A tyrosine, set in a helix beside a phenylalanine and a short loop, gave this site its character. The target was a bacterial PIN domain-containing protein and the binder a nanobody, both numbered sequentially rather than by an antibody scheme. All structures and outcomes were computed, with each change judged from a predicted interface rather than by experiment.

Target sequence: MNLFFDTSALVKYFHIEEGTEQVTALIHDSDHEVWILGLARTEFISALFKKYRTRVIDSEQLDLAIAGFEVEYTTFNVEPLSPSVTREAEELLKKYGKYEGLRTLDALHLGGFRLLADEGWVFVSADEVLCNTARLEGFKVINPCSQNESSN

Starting nanobody: QVQLVESGGGSVQAGGSLRLSCAASGSTSSIRVVGWFRQAPGKEREGVAALFPAIDKTYYADSVKGRFTVSLDNAKNTVYLQMNSLKPEDTALYYCAAILSFAANFLTSGDFSYWGQGTQVTVSA

The two are predicted to dock like this:
Amino acid sequence: MNLFFDTSALVKYFHIEEGTEQVTALIHDSDHEVWILGLARTEFISALFKKYRTRVIDSEQLDLAIAGFEVEYTTFNVEPLSPSVTREAEELLKKYGKYEGLRTLDALHLGGFRLLADEGWVFVSADEVLCNTARLEGFKVINPCSQNESSN
Amino acid sequence: QVQLVESGGGSVQAGGSLRLSCAASGSTSSIRVVGWFRQAPGKEREGVAALFPAIDKTYYADSVKGRFTVSLDNAKNTVYLQMNSLKPEDTALYYCAAILSFAANFLTSGDFSYWGQGTQVTVSA
């Protein structure tokens, strides 16, 4: 199964927070292929430094998360941020910018997914607004922060 | 699926040494962090040391720095905790634990998903 992660979901593999267990299970399933947009690398670095500035992590934790990401990045399927992805994002913004509040970075991830996705591909995001937009576009979605119904 | 089995616990006099082993089986290539934790009677479980196999980094709690050393034998899928200059305060049930992500909170027991059964270390005065 091809899983395309936005940065909100991807970061959970590199910092323990809500959704980490589900993201970890998704990444480690041998039947899964992990995809990211190349922009996710830049956003990941930005998110980690924000966690450092807001004292969520210390300097040692920051360095470890970056080192771990560099190792794992070589195993991900990376879609480049191309002009085609940008055009897909612009189309999505025109469709969902008014009422769904779709914004630039989210539109780029969803646009990159739309360009690649075939039957059975899944968009993975911890941003429920983006997940709802992806569902409106007709995509299969996983939010790793959604409550498991097995516990009720 | 990851299974962890600790061994090597026992009784030793203060100043002595022990080496604990954590044998991993199952999906061991998925392990990103191995941690050593300990729990003394009536106390909370505390982080002792951690190993990040993929980047060959090790970390230690201040209370054990310079006395404890973590190492990995890739061929045996086994992590070792070499404990030197043992003190009575080191008496505890020692656990090996693992997580499959590059989580940054490596000395926090709540962050670890896979646990061994523990091995007892007793240090007499």

At the outset, the binder's CDR3 lay along target Y13, F14 and I16. CDR2 covered a helical face bearing target L64, A67 and V71, while CDR1 reached target Y13, H28 and E72.

The first mutant was A54Y/I55T/L100F. In CDR2, A54 had grazed target V71 and I55 had rested on target A67 and V71; in CDR3, the L100 backbone had hydrogen-bonded to target Y13 and H28. The mutant ranked far worse and had no reliable pose. Crowding by the new rings or a thinner hydrophobic contact at 55 were possible causes, but could not be separated.

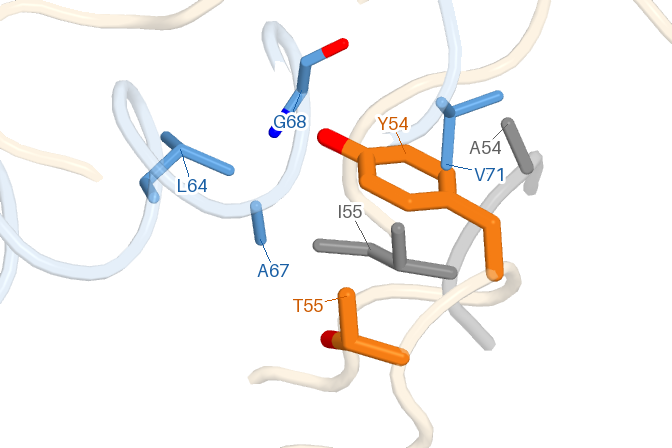
A54Y and I55T near target L64, A67, G68 and V71, with old side chains gray, new ones orange and target residues blue. Dashes in these pictures mark polar contacts in a single prediction; only those that persist from model to model count as bonds in the text.

D111E lengthened a CDR3 acid that lay against target I16. This mutant was expected to be a stronger binder and became the current lead. E111 kept that contact, binder I99 joined it, and binder N105 met target H15 and hydrogen-bonded to the I16 backbone. The extra methylene may have helped CDR3 settle against the target loop.

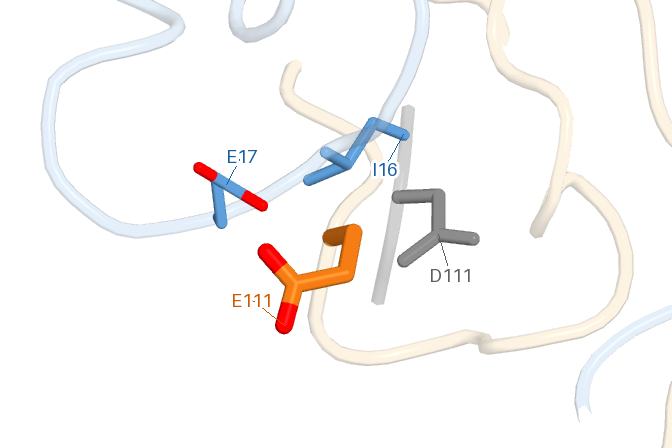
D111E beside target I16 and E17.

L100F/S101D altered neighbors in CDR3, where the L100 backbone bonded to target H28 and S101 touched target Y13. It ranked far worse, and its placement was uncertain. A charge pressed against the tyrosine ring could have been costly, as could the bulkier phenylalanine.

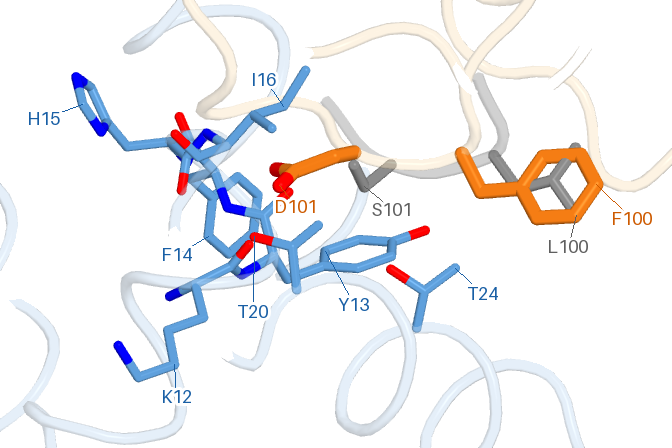
L100F/S101D laid onto the earlier pose, near target Y13, F14, T20 and T24.

In CDR1, S30F replaced a serine that only brushed target H28. A weaker binder was predicted. The ring did lie against H28, but binder I99 and N105 lost their hold on the target loop, suggesting that a local gain had displaced CDR3.

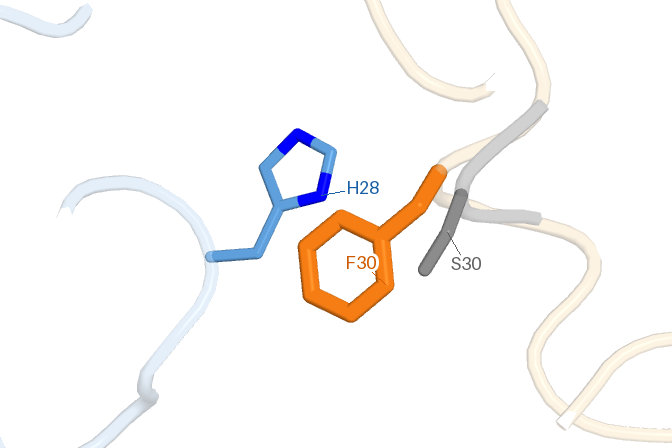
S30F beside target H28.

R32P removed a CDR1 arginine that hydrogen-bonded to target Y13 and formed a salt bridge with target E72. The mutant ranked far worse, with no dependable binding mode. Proline can supply neither side-chain interaction and may also have strained the loop.

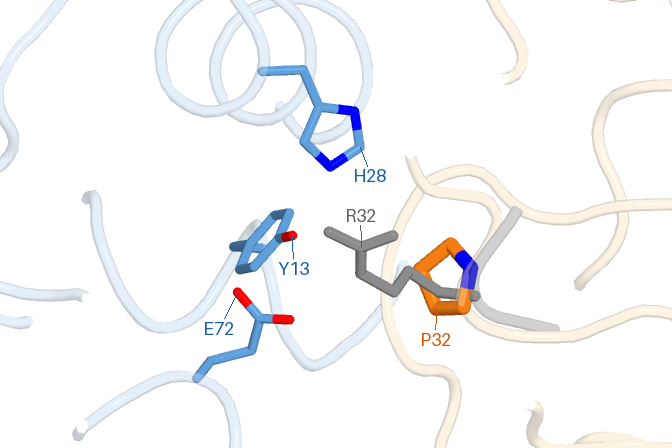
R32P with target Y13, H28 and E72.

A54I/A104V enlarged two alanines: A54 had no lasting target contact, and A104 shared a backbone hydrogen bond with target F14. The pair ranked better and was carried forward. I54 reached target V71 and E72, while V104 kept the F14 bond, added one from its backbone to target Q61, and nestled against Q61, L64 and A65. Both branched side chains plausibly filled spare room, although neither was tested alone.

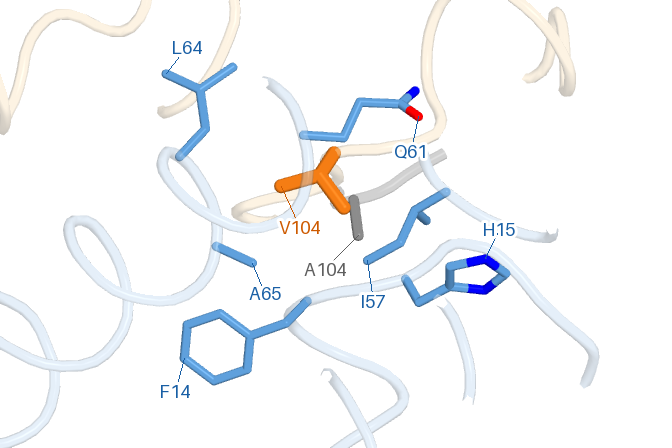
A104V among target F14, H15, I57, Q61, L64 and A65.

S101A took the hydroxyl from a serine now touching target Y13 and T24. The ranking was essentially unchanged, and the current lead stayed. Alanine met the same residues, so the hydroxyl appeared dispensable.

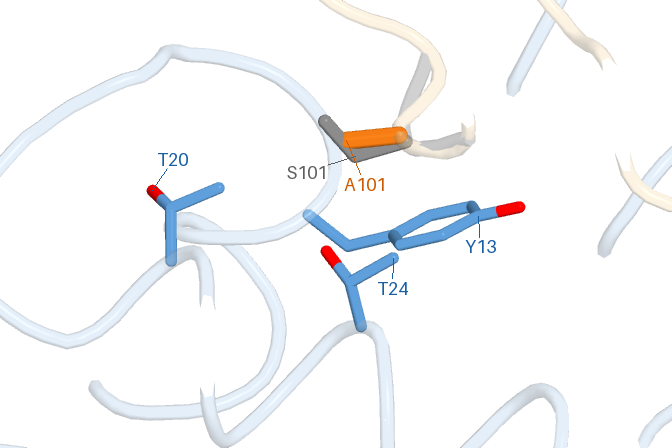
S101A near target Y13, T20 and T24.

R32H/I55N changed both the arginine linking target Y13 and E72 and the isoleucine resting on target A67. This mutant was expected to be a much weaker binder and could not be placed with confidence. Histidine is shorter than arginine and mostly uncharged, and asparagine is a polar partner for a nonpolar patch; either might have been responsible.

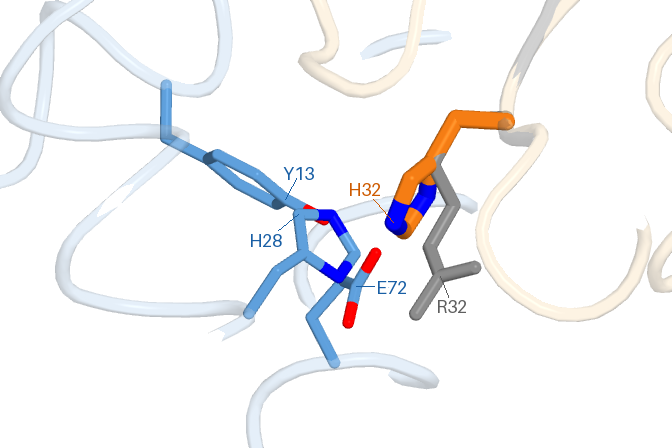
R32H laid onto the earlier pose, with target Y13, H28 and E72.

R32L put a hydrocarbon in place of the same arginine, which lay along target E72 as well as pairing with it and bonding to Y13. It too ranked far worse, without a credible pose. Nonpolar bulk apparently could not substitute for a long, charged hydrogen-bond donor.

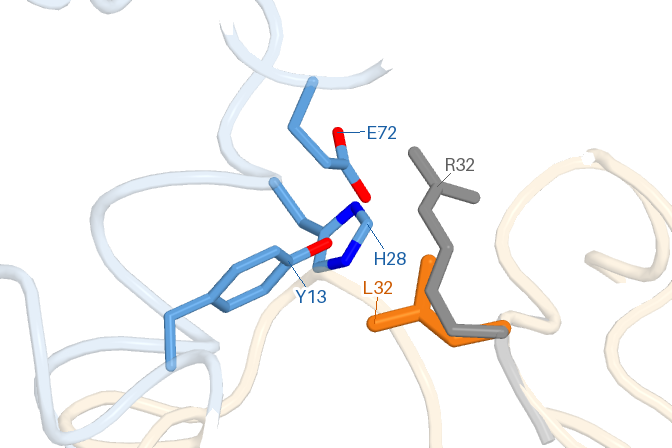
R32L laid onto the earlier pose, with target Y13, H28 and E72.

V34L enlarged a CDR1 residue that had no persistent contact with the target. Predicted binding stayed about level, and the change was not kept. Leucine remained equally uninvolved.

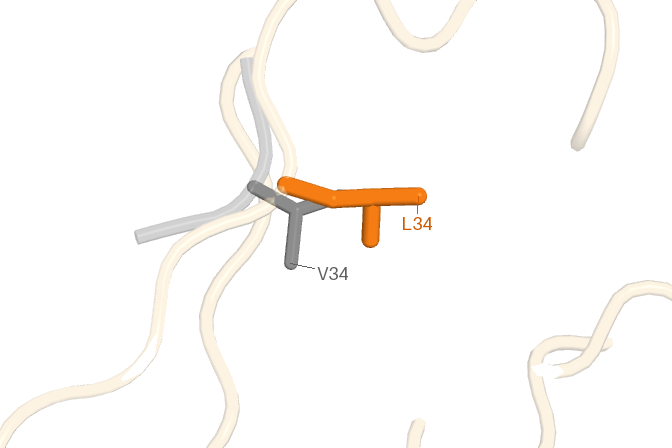
V34L, with no target residue close enough to be drawn.

L100D/N105R introduced opposite charges into CDR3. The L100 backbone had bonded to target Y13 and H28, and N105 had touched target H15 and I16, bonding to the latter's backbone. The result ranked far worse. D100 held only H28, R105 touched only H15, and binder V104 left target L64. The lost hydrogen bonds offered a likely explanation, without singling out either change.

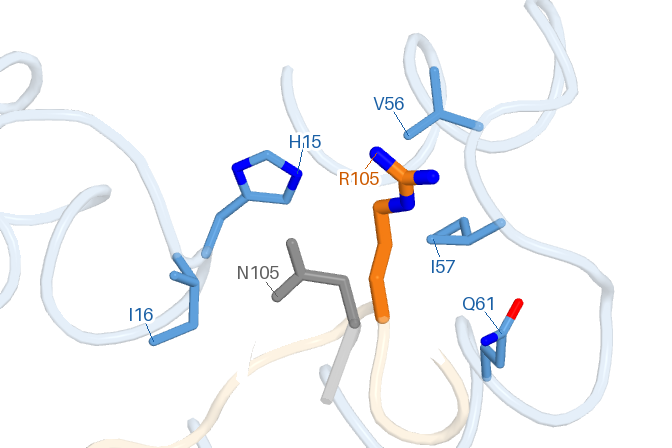
N105R near target H15, I16, V56, I57 and Q61.

V33I/I99L/S101A combined changes at V33 in CDR1, which had no steady contact, I99, which skimmed target I16, and S101, which touched target Y13 and T24. Expected to be a stronger binder, it became the current lead. The three positions kept much the same contacts, and binder A103 gained one with target H15. S101A alone had been neutral, so the other changes or the combination presumably mattered, but the contacts did not show how.

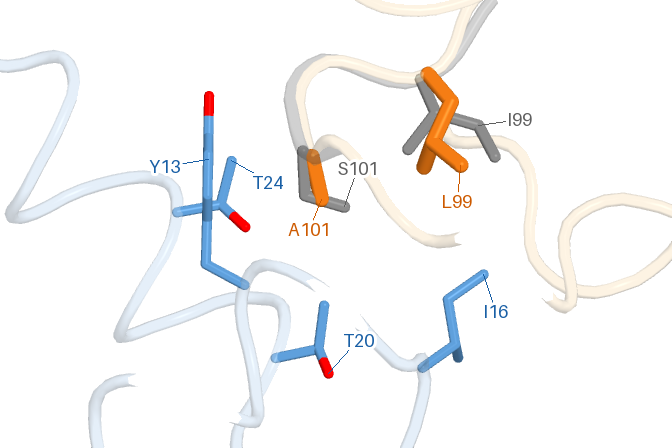
I99L and S101A near target Y13, I16, T20 and T24.

F52L exchanged a CDR2 ring lying on target L64 for an aliphatic side chain. It ranked about the same and was not adopted. Leucine still covered L64, though binder I55 slipped off target V71, implying that aromaticity was not essential here.

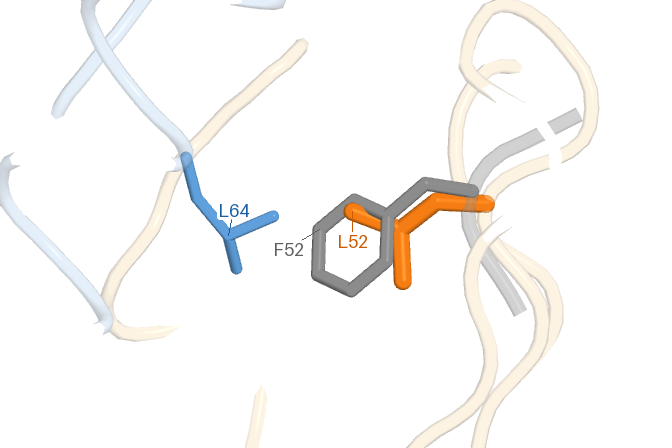
F52L against target L64.

A101T added a branch and a hydroxyl to the alanine facing target Y13 and T24. A much weaker binder was expected. Threonine kept both contacts and hydrogen-bonded to the Y13 backbone, and binder K65 gained a salt bridge with target E60. However, binder R32 lost its bond to Y13, and binder S30 and I54 left target H28 and V71, respectively. Since serine and alanine both fitted, the branch probably forced the binder to shift.

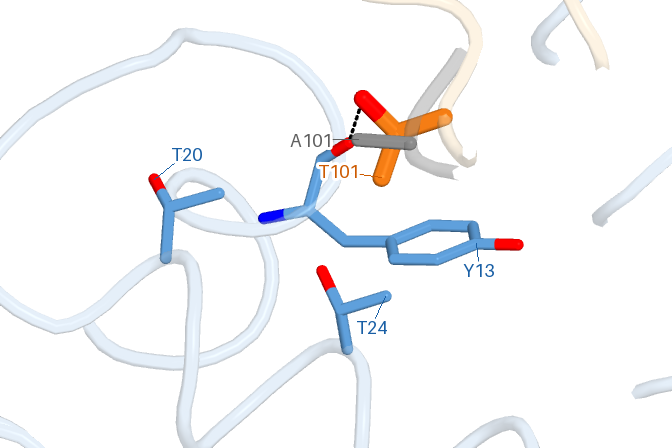
A101T near target Y13, T20 and T24.

F102Y added a hydroxyl to the CDR3 ring that lay on target F14 and G68 and whose backbone bonded to that of target Y13. The mutant ranked better and took over as the current lead. Y102 preserved those interactions, pressed against Y13 and E72, and hydrogen-bonded to E72. A well-placed donor for that carboxylate seemed to outweigh losses elsewhere, including the bond from the binder's L100 backbone to Y13.

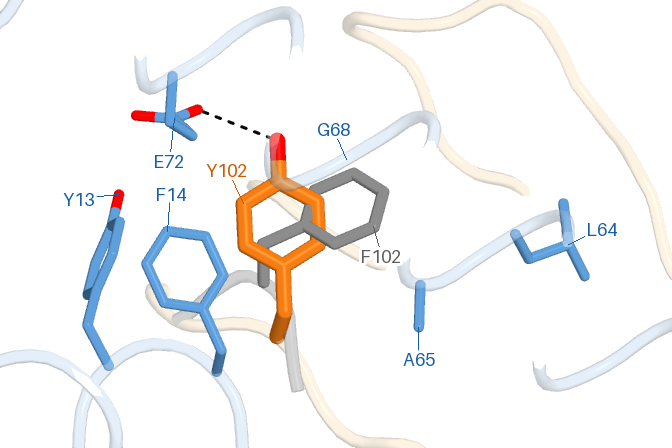
F102Y among target Y13, F14, L64, A65, G68 and E72.

The best design overall was therefore V33I/A54I/I99L/S101A/F102Y/A104V/D111E, which ranked far better than the start and had a confidently predicted interface.

Final nanobody: QVQLVESGGGSVQAGGSLRLSCAASGSTSSIRIVGWFRQAPGKEREGVAALFPIIDKTYYADSVKGRFTVSLDNAKNTVYLQMNSLKPEDTALYYCAALLAYAVNFLTSGEFSYWGQGTQVTVSA

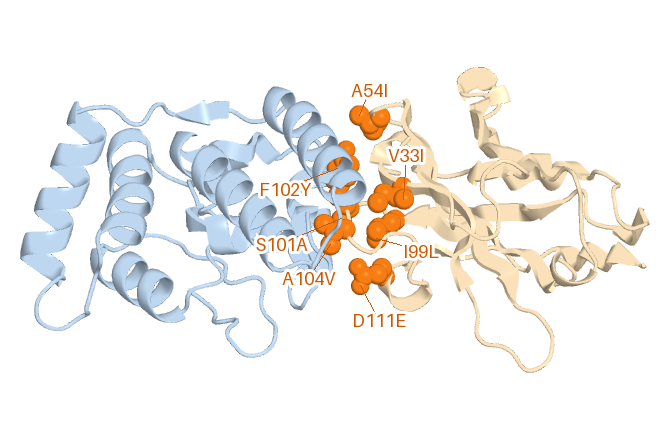
The final complex, target pale blue and binder pale orange, with side chains that differ from the start as orange spheres.

The predictions favored a binder that engaged target Y13 and E72 from two loops, through arginine at 32 and tyrosine at 102. They favored hydrophobic side chains at binder 52, 54 and 55 over target L64, A67 and V71, valine at 104 near target Q61, and glutamate at 111 beside target I16. Position 101 suited only the smallest residues tried, serine or alanine. The changes to avoid were replacing R32, branching at 101 and placing a ring at 30. Mutants that altered L100, I55 or N105 also fared poorly, though always with other changes present. New contacts were of little predicted value when they came at the expense of established ones.